The binder covered an exposed strand of a RidA family protein from Streptomyces, along with the loops and helix beside it. One binder strand paired with that strand, and the binder's first helix lay alongside. All structures and binding effects described here came from computation rather than measurement.

Target sequence: MRVGPFLFTSGQGPLDPVTGEMPADFGAQVRQVLANVEAVVAAVGGDRTSITRCTCYLADPSHFPQFNAVYREFFADCTPLPARTTVVARPVREGVLVEMDAVAALG

Starting binder sequence: GREERIEAFLEFVEARMRDINEEMRELFAKVENEEDYEKAMEEIEEMAEEMADEAEDEFKNLLGDDDPDFDFDIDMRLFGNGGFVFVIELQ

Computed backbone of the complex, before any changes:
Amino acid sequence: MRVGPFLFTSGQGPLDPVTGEMPADFGAQVRQVLANVEAVVAAVGGDRTSITRCTCYLADPSHFPQFNAVYREFFADCTPLPARTTVVARPVREGVLVEMDAVAALG
Amino acid sequence: GREERIEAFLEFVEARMRDINEEMRELFAKVENEEDYEKAMEEIEEMAEEMADEAEDEFKNLLGDDDPDFDFDIDMRLFGNGGFVFVIELQ
Repeated sequence: MRVGPFLFTSGQGPLDPVTGEMPADFGAQVRQVLANVEAVVAAVGGDRTSITRCTCYLADPSHFPQFNAVYREFFADCTPLPARTTVVARPVREGVLVEMDAVAALG
Repeated sequence: GREERIEAFLEFVEARMRDINEEMRELFAKVENEEDYEKAMEEIEEMAEEMADEAEDEFKNLLGDDDPDFDFDIDMRLFGNGGFVFVIELQ
């Protein structure tokens, strides 16, 4: 009997891992965070459809509508969408508006 | 049954991962230079090793008497930006 693999990622911020640059725009930060989560999942053999749960950390609750729009666009072709918990949390450092961690199932 | 205990084990792992992620956020909030970053990375690695030990203990608690051939593997991959992923498989 084989169960898994399951992936549990650390929190991913909005830095481009190649260039070290971070977008100032909130929507662009969300796209970068989602890309970073996807890249971690891909490194161990998954893809965005493998993602079953996301925990999203927003610095400013007023950003939730735009966050939600970008999130739904990113997962538009995934059925079902990942389970999501969104919390307001102090940013790791100045300029970071959003972070995300994820759980994925590959089996 | 076994499925419910596997689910409980995975919930334990997820909860511990949330604790580590919270601690990581606090550690990185205090980083001001390269030395602080290196120390934060060492602490994160220690937390990940401790979590792996805790997962082994919880697996034995929940599933250890169920089937002596049923076990799990845990692997951790570190990324250069301070991120990591645990990969867990039961068989």

Each round edited the template, meaning the best design so far, and was judged against it.

## Round 1: position 90

The edit was L to F at position 90, in the binder's pairing strand, where L90 made only a backbone hydrogen bond to target V3. Relative to the template, the variant was predicted to bind better. F90 kept that bond and also rested against target V3 and F6, so the larger ring likely covered nonpolar surface that leucine had missed. The edit was carried forward.

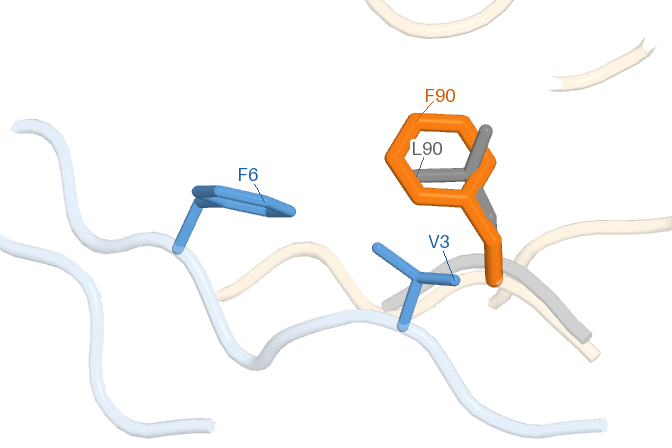
L to F at position 90 beside target V3 and F6, with the old side chain gray, the new one orange and target residues blue. Only one of the repeated predictions is pictured each time, with dashes for its possible hydrogen bonds; the text follows the consensus of the predictions, so the two can differ.

## Round 2: positions 81, 84 and 85

The edits were N to Y at position 81, F to T at 84 and V to M at 85. Loop residue N81 grazed target Q12. In the pairing strand, F84 lay against target S10 and hydrogen-bonded to it through the backbone, while V85 touched target L7, T9 and V40. The variant was predicted to associate far less readily. No reliable bound arrangement emerged, so its contacts could not be read. Changing adjacent strand residues may have upset the pairing.

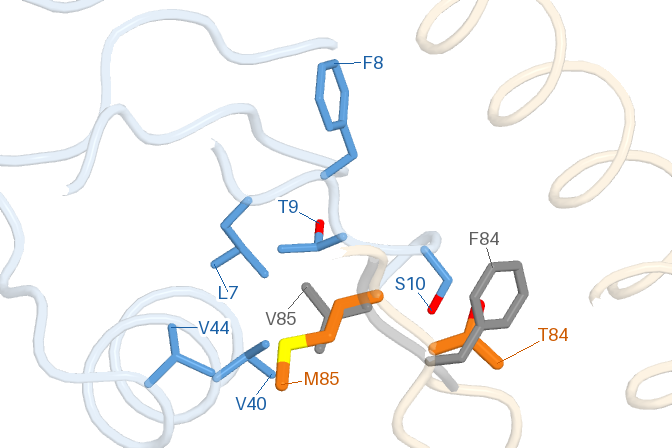
F to T at position 84 and V to M at 85, with target L7, F8, T9, S10, V40 and V44.

## Round 3: positions 14 and 86

E to A at position 14 came with F to V at 86. Helix residue E14 touched target F8 and formed a salt bridge with target R53; F86 bonded to target F8 through the backbone. This binder was expected to bind about as avidly as the template. A14 still touched F8, V86 kept the backbone bond, and binder E11 took up a salt bridge with R53, perhaps compensating. The template stayed.

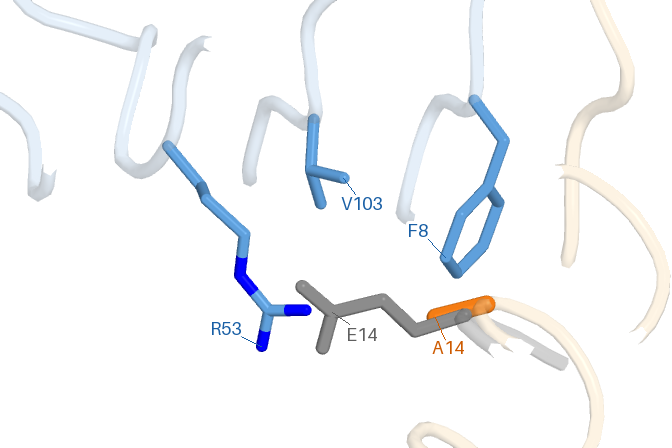
E to A at position 14, with target F8, R53 and V103.

## Round 4: position 91

The edit was Q to N at position 91, the binder's last residue, which only brushed target M1. Predicted binding moved neither up nor down. N91 brushed target M1 and R2, and contact so faint probably contributed little with either amide.

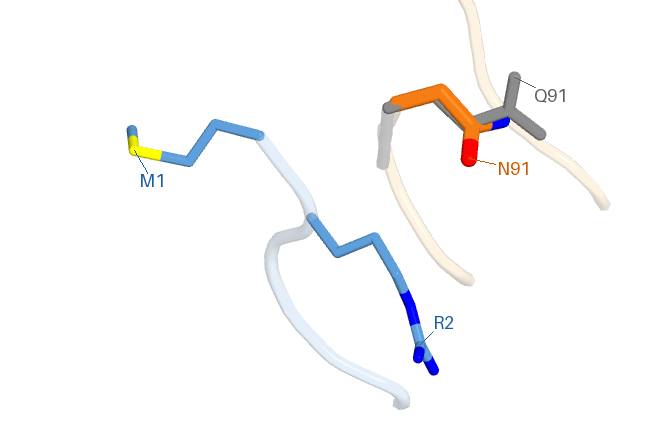
Q to N at position 91, with target M1 and R2.

## Round 5: position 26

The edit was E to W at position 26, a first-helix site with no lasting target contact. In essence, it left modelled binding as it was. W26 reached target V92, but this extra nonpolar contact at the rim apparently added little, and the edit was not kept.

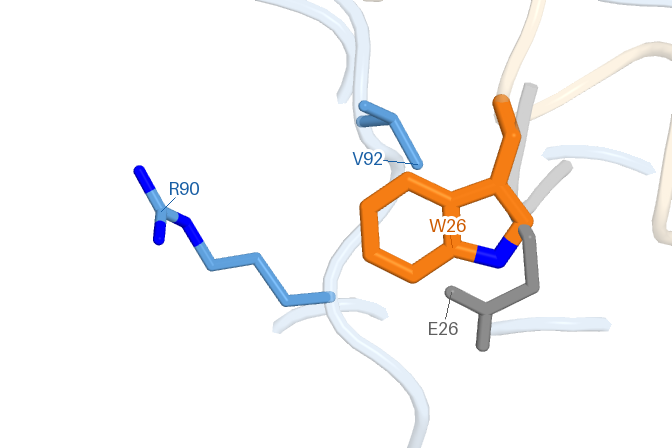
E to W at position 26, with target R90 and V92.

## Round 6: positions 28, 88 and 91

The edits were F to W at position 28, I to V at 88 and Q to N at 91. F28 rested on target V92, I88 bonded to the backbone of target F6 and touched F8, and Q91 grazed target M1. The variant showed essentially unchanged predicted binding. W28 only skimmed V92 and R93, N91 remained peripheral, and V88 lost the F8 contact but kept its backbone bond, which may have mattered more.

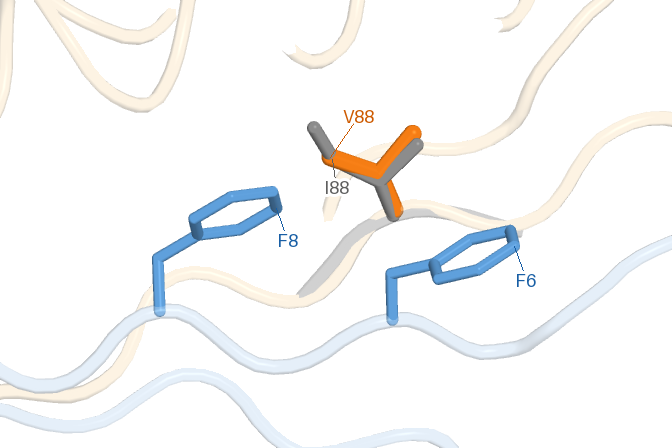
I to V at position 88, with target F6 and F8.

## Round 7: positions 24, 28 and 29

The first helix received M to R at position 24, F to L at 28 and A to S at 29. M24 touched target S10, F28 touched target V92, and A29 hydrogen-bonded to the V92 backbone. The variant was expected to bind better than the template. R24 kept the S10 contact, adding a hydrogen bond to the target G11 backbone and a salt bridge with target E99. L28 still touched V92, and S29 now lay against it too. Arginine plausibly suited this polar patch, though its share could not be separated. All three edits were carried forward.

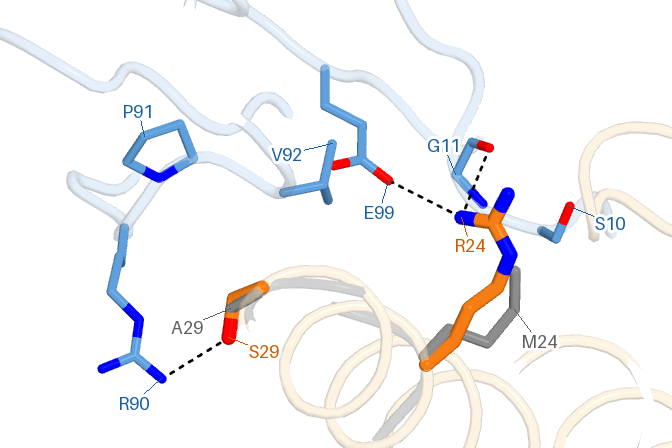
M to R at position 24 and A to S at 29, with target S10, G11, V92 and E99.

## Round 8: positions 13, 21 and 24

The edits were V to E at position 13, N to R at 21 and R to K at 24. V13 lay on target F8, N21 hydrogen-bonded to target D101 and the backbone of T9 and G11, and R24 engaged target S10, G11 and E99. Association was predicted to occur far less readily. E13 left F8. R21 formed a salt bridge with D101 but lost the G11 bond and approached the like charge of target R53. K24 bonded to S10 and G11 but not E99. Charge at a nonpolar site and a disturbed hydrogen-bond network were both plausible causes.

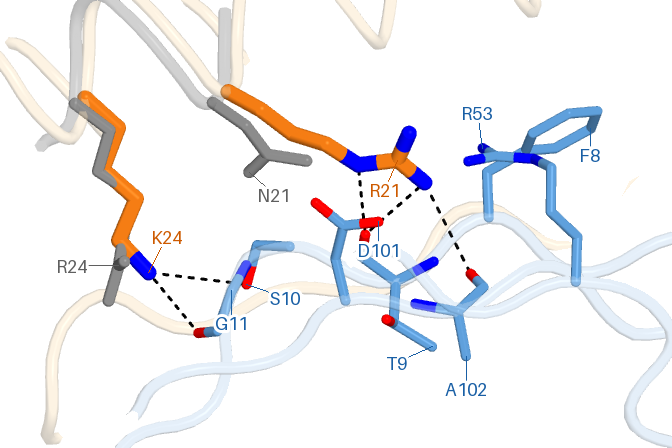
N to R at position 21 and R to K at 24, with target T9, S10, G11, R53 and D101.

## Round 9: positions 6 and 83

I to R at position 6 came with G to S at 83. Helix residue I6 touched target V3, and loop residue G83 hardly reached target S10. The binder was expected to hold the target more avidly. R6 kept the V3 contact, while S83 hydrogen-bonded to target S10 and Q12. Binder D73 gained a salt bridge with target R2, and binder R25 replaced R24 as the partner of target E99. The small hydroxyl likely suited the polar loop, although neither edit was tested alone. Both entered the template.

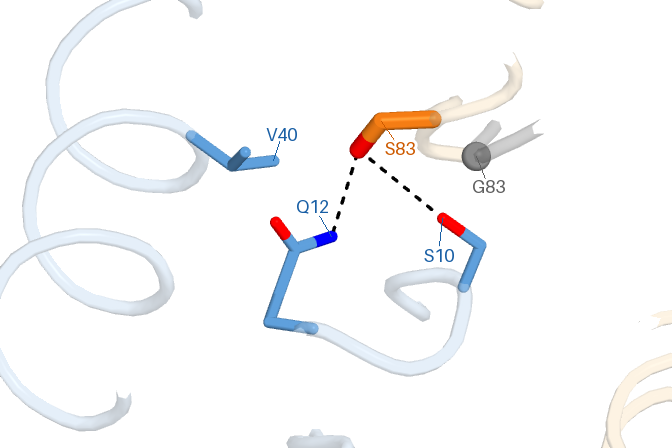
G to S at position 83, with target S10, Q12 and V40.

## Round 10: position 30

The edit was K to A at position 30, where the first helix made no persistent target contact. Computed binding stayed level. A30 was likewise out of contact, which probably explained why losing the charge mattered so little.

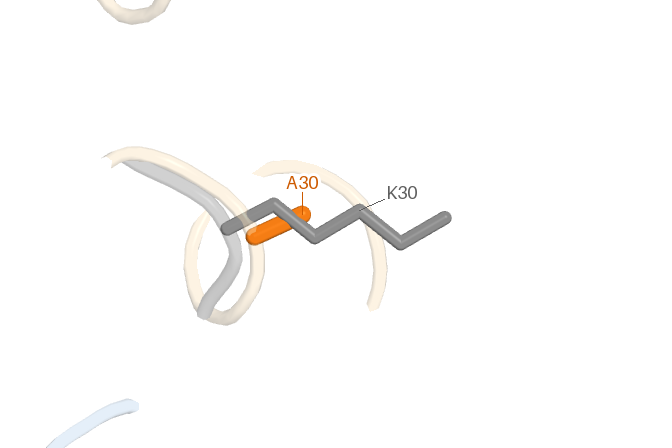
K to A at position 30, with no target residue near enough to be drawn.

## Round 11: positions 14, 90 and 91

The edits were E to D at position 14, F to Y at 90 and Q to I at 91. E14 paired with target R53, F90 engaged target V3 and F6, and Q91 skimmed target M1 and R2. Together the edits reduced predicted binding. D14 kept the salt bridge, but Y90 retained only the F6 contact, I91 drifted clear, and several binder contacts with R2 and V3 disappeared. A looser grip on the target's N-terminal loop was a likely cause.

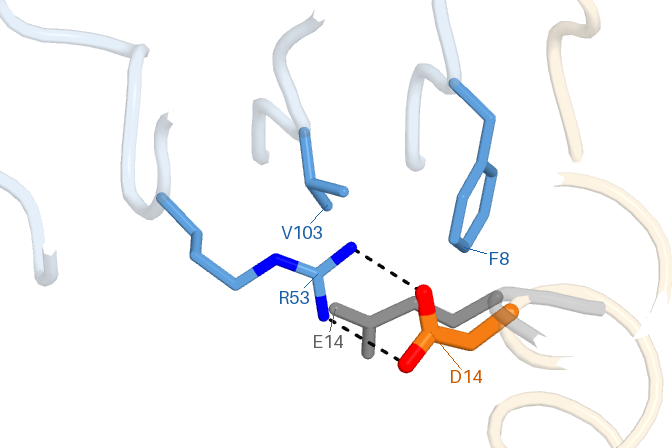
E to D at position 14, with target F8, R53 and V103.

## Round 12: positions 36, 86 and 89

The edits were D to E at position 36, F to V at 86 and E to T at 89. D36, in the second helix, lay away from the target. F86 bonded to the target F8 backbone, and E89 touched target R2, G4 and P5, forming a salt bridge with R2. The variant showed about the same modelled binding. E36 stayed clear, V86 kept the backbone bond, and T89 only brushed the loop. The salt bridge was gone and thus seemed dispensable here.

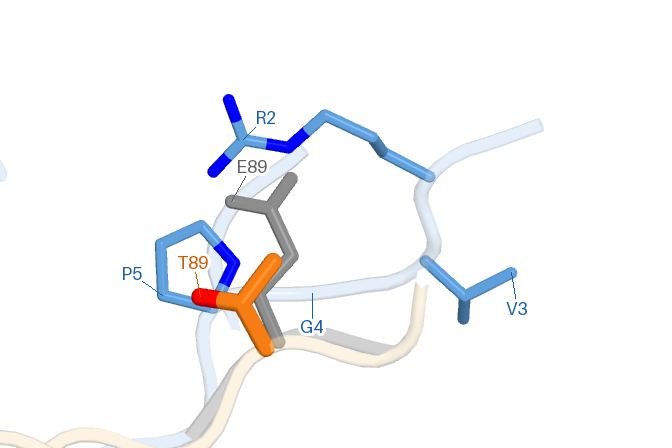
E to T at position 89, with target R2, V3, G4 and P5.

## Round 13: positions 14, 83 and 89

The edits were E to R at position 14, S to A at 83 and E to D at 89. E14 and E89 paired with target R53 and R2 respectively, and S83 bonded to target S10 and Q12. Relative to the template, the variant was predicted to bind worse. R14 put positive charge beside R53, A83 lost the hydrogen bonds, and D89 touched only target P5. Binder F90 also let go of target V3. Repulsion and lost hydrogen bonds may each have contributed.

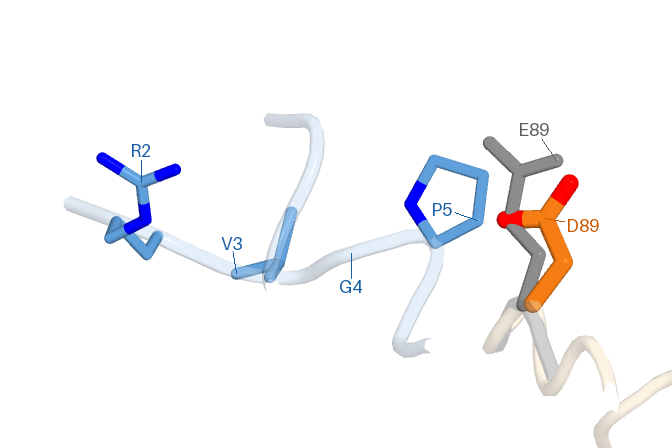
E to D at position 89, with target R2, V3, G4 and P5.

## Round 14: positions 14, 66 and 85

The edits were E to G at position 14, D to K at 66 and V to A at 85. E14 paired with target R53, loop residue D66 had no regular partner, and V85 touched target L7, T9, V40 and V44. The variant was predicted to associate about as readily as the template. G14 grazed target F8, K66 remained free, and A85 kept only L7. The contacts did not explain why so much loss was tolerated.

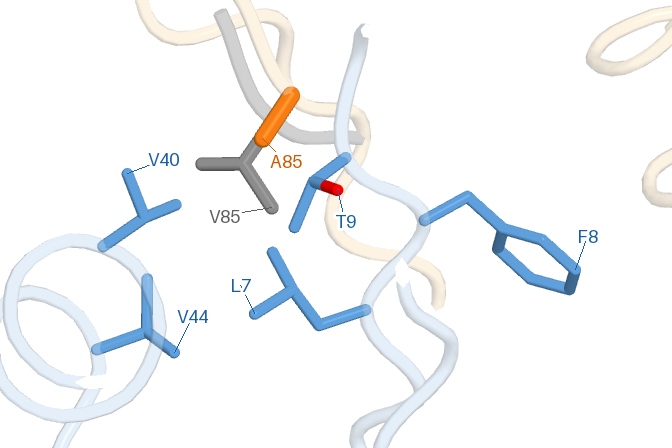
V to A at position 85, with target L7, F8, T9, V40 and V44.

## Round 15: positions 6, 84 and 88

The edits were R to F at position 6, F to Q at 84 and I to F at 88. R6 touched target V3, F84 lay on target S10, and I88 touched target F8. This binder was expected to bind far less avidly. The binder's new F6 reached target V3 and F6, and F88 kept isoleucine's contacts. Q84 preserved the backbone bonds but no longer rested on S10, while binder R24 and S83 lost hydrogen bonds to target G11 and S10. The ring at 84 may have supported this polar cluster.

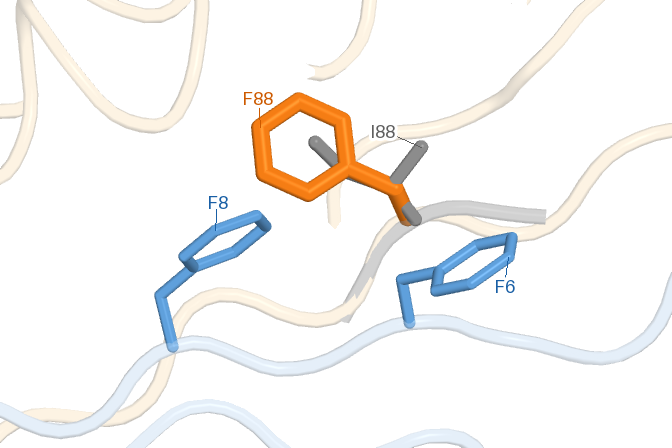
I to F at position 88, with target F6 and F8.

## Round 16: positions 6 and 84

R to E at position 6 came with F to M at 84, replacing the side chains against target V3 and S10 respectively. Predicted binding turned steeply downward. E6 left the target, M84 kept only the backbone bonds, and the salt bridge from binder D73 to target R2 vanished. Every replacement of F84 had accompanied a large drop, suggesting that the ring mattered, though other edits were always present.

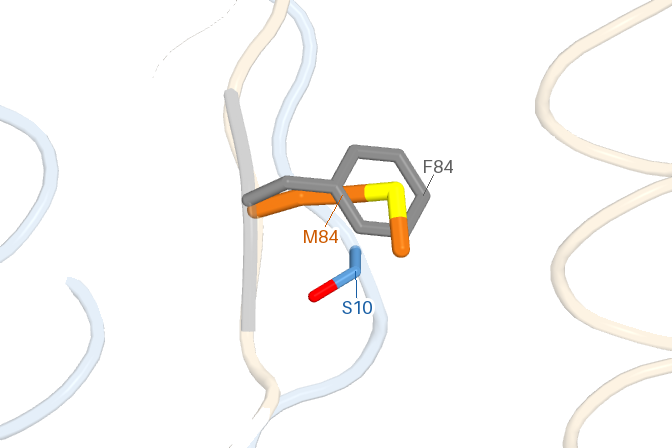
F to M at position 84, with target S10.

## Round 17: position 25

The edit was R to W at position 25. In the first helix, R25 bonded to the target R90 backbone, touched target V92 and formed a salt bridge with target E99. The edit reduced modelled binding. W25 spread across target G11, Q12, V92 and E99 and hydrogen-bonded to E99, but lost the salt bridge and the R90 bond. Broader contact apparently could not replace a well-placed positive charge.

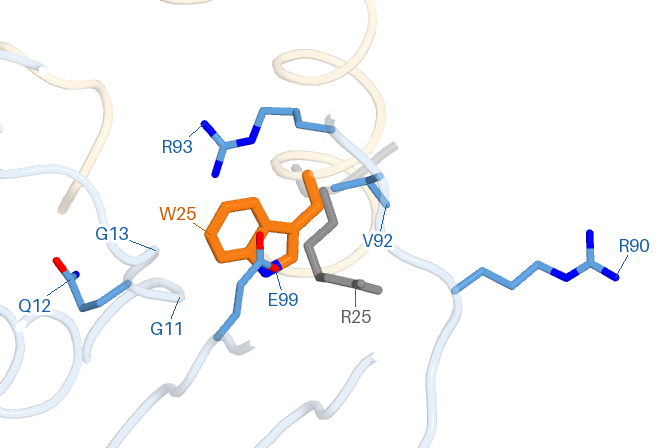
R to W at position 25, with target G11, Q12, R90, V92 and E99.

## Round 18: position 10

The edit was L to W at position 10, where the first helix lay against target F6 and F8. The variant showed poorer predicted binding. W10 kept those contacts and bonded to the target R2 backbone, but binder D73 and E89 lost their salt bridges with R2. The bulky indole may have displaced the N-terminal loop.

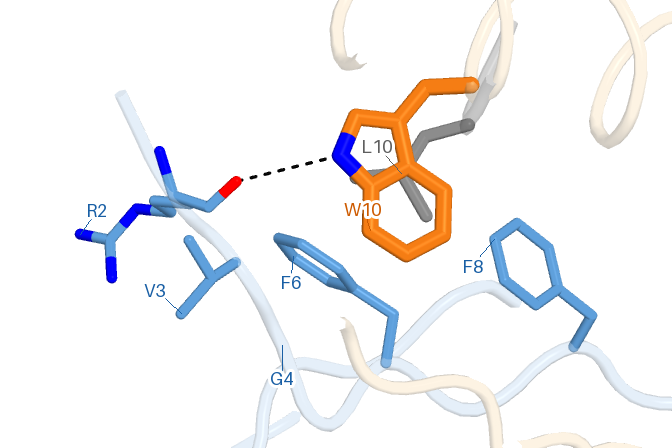
L to W at position 10, with target R2, V3, F6 and F8.

## What the target wanted

The best design was the template from round 9, predicted to bind far better than the start, with a confidently modelled interface. It carried F90, R24, L28, S29, R6 and S83.

Final binder sequence: GREERREAFLEFVEARMRDINEERRELLSKVENEEDYEKAMEEIEEMAEEMADEAEDEFKNLLGDDDPDFDFDIDMRLFGNGSFVFVIEFQ

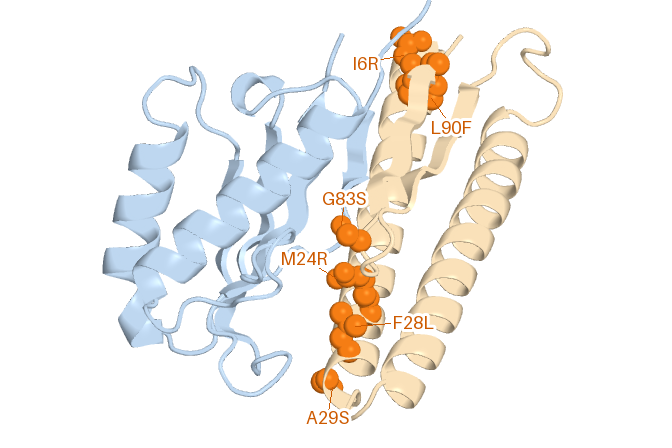
The final complex, with the target pale blue, the binder pale orange and side chains differing from the start as orange spheres.

The predictions favored backbone pairing through binder positions 84, 86, 88 and 90, with phenylalanine at 90 against target V3 and F6 and, less certainly, at 84 against target S10. Positions 85, 86 and 88 tolerated smaller nonpolar residues. In the helix, the best design covered target F6 and F8 with modest nonpolar side chains at 10, 13 and 17, and met target V3 with R6.

Around target S10, G11, Q12, E99 and D101, the predictions favored polar partners: binder N21, R24, R25 and S83, of which only R25 was tested alone. The salt bridges from binder 14 and 89 appeared optional, and the edits at 26, 30 and 91 alone made little difference. The computed outcomes argued against tryptophan at 10 or 25 and, from combined edits only, against replacing F84, putting charge at 13 or bringing positive charge near target R53.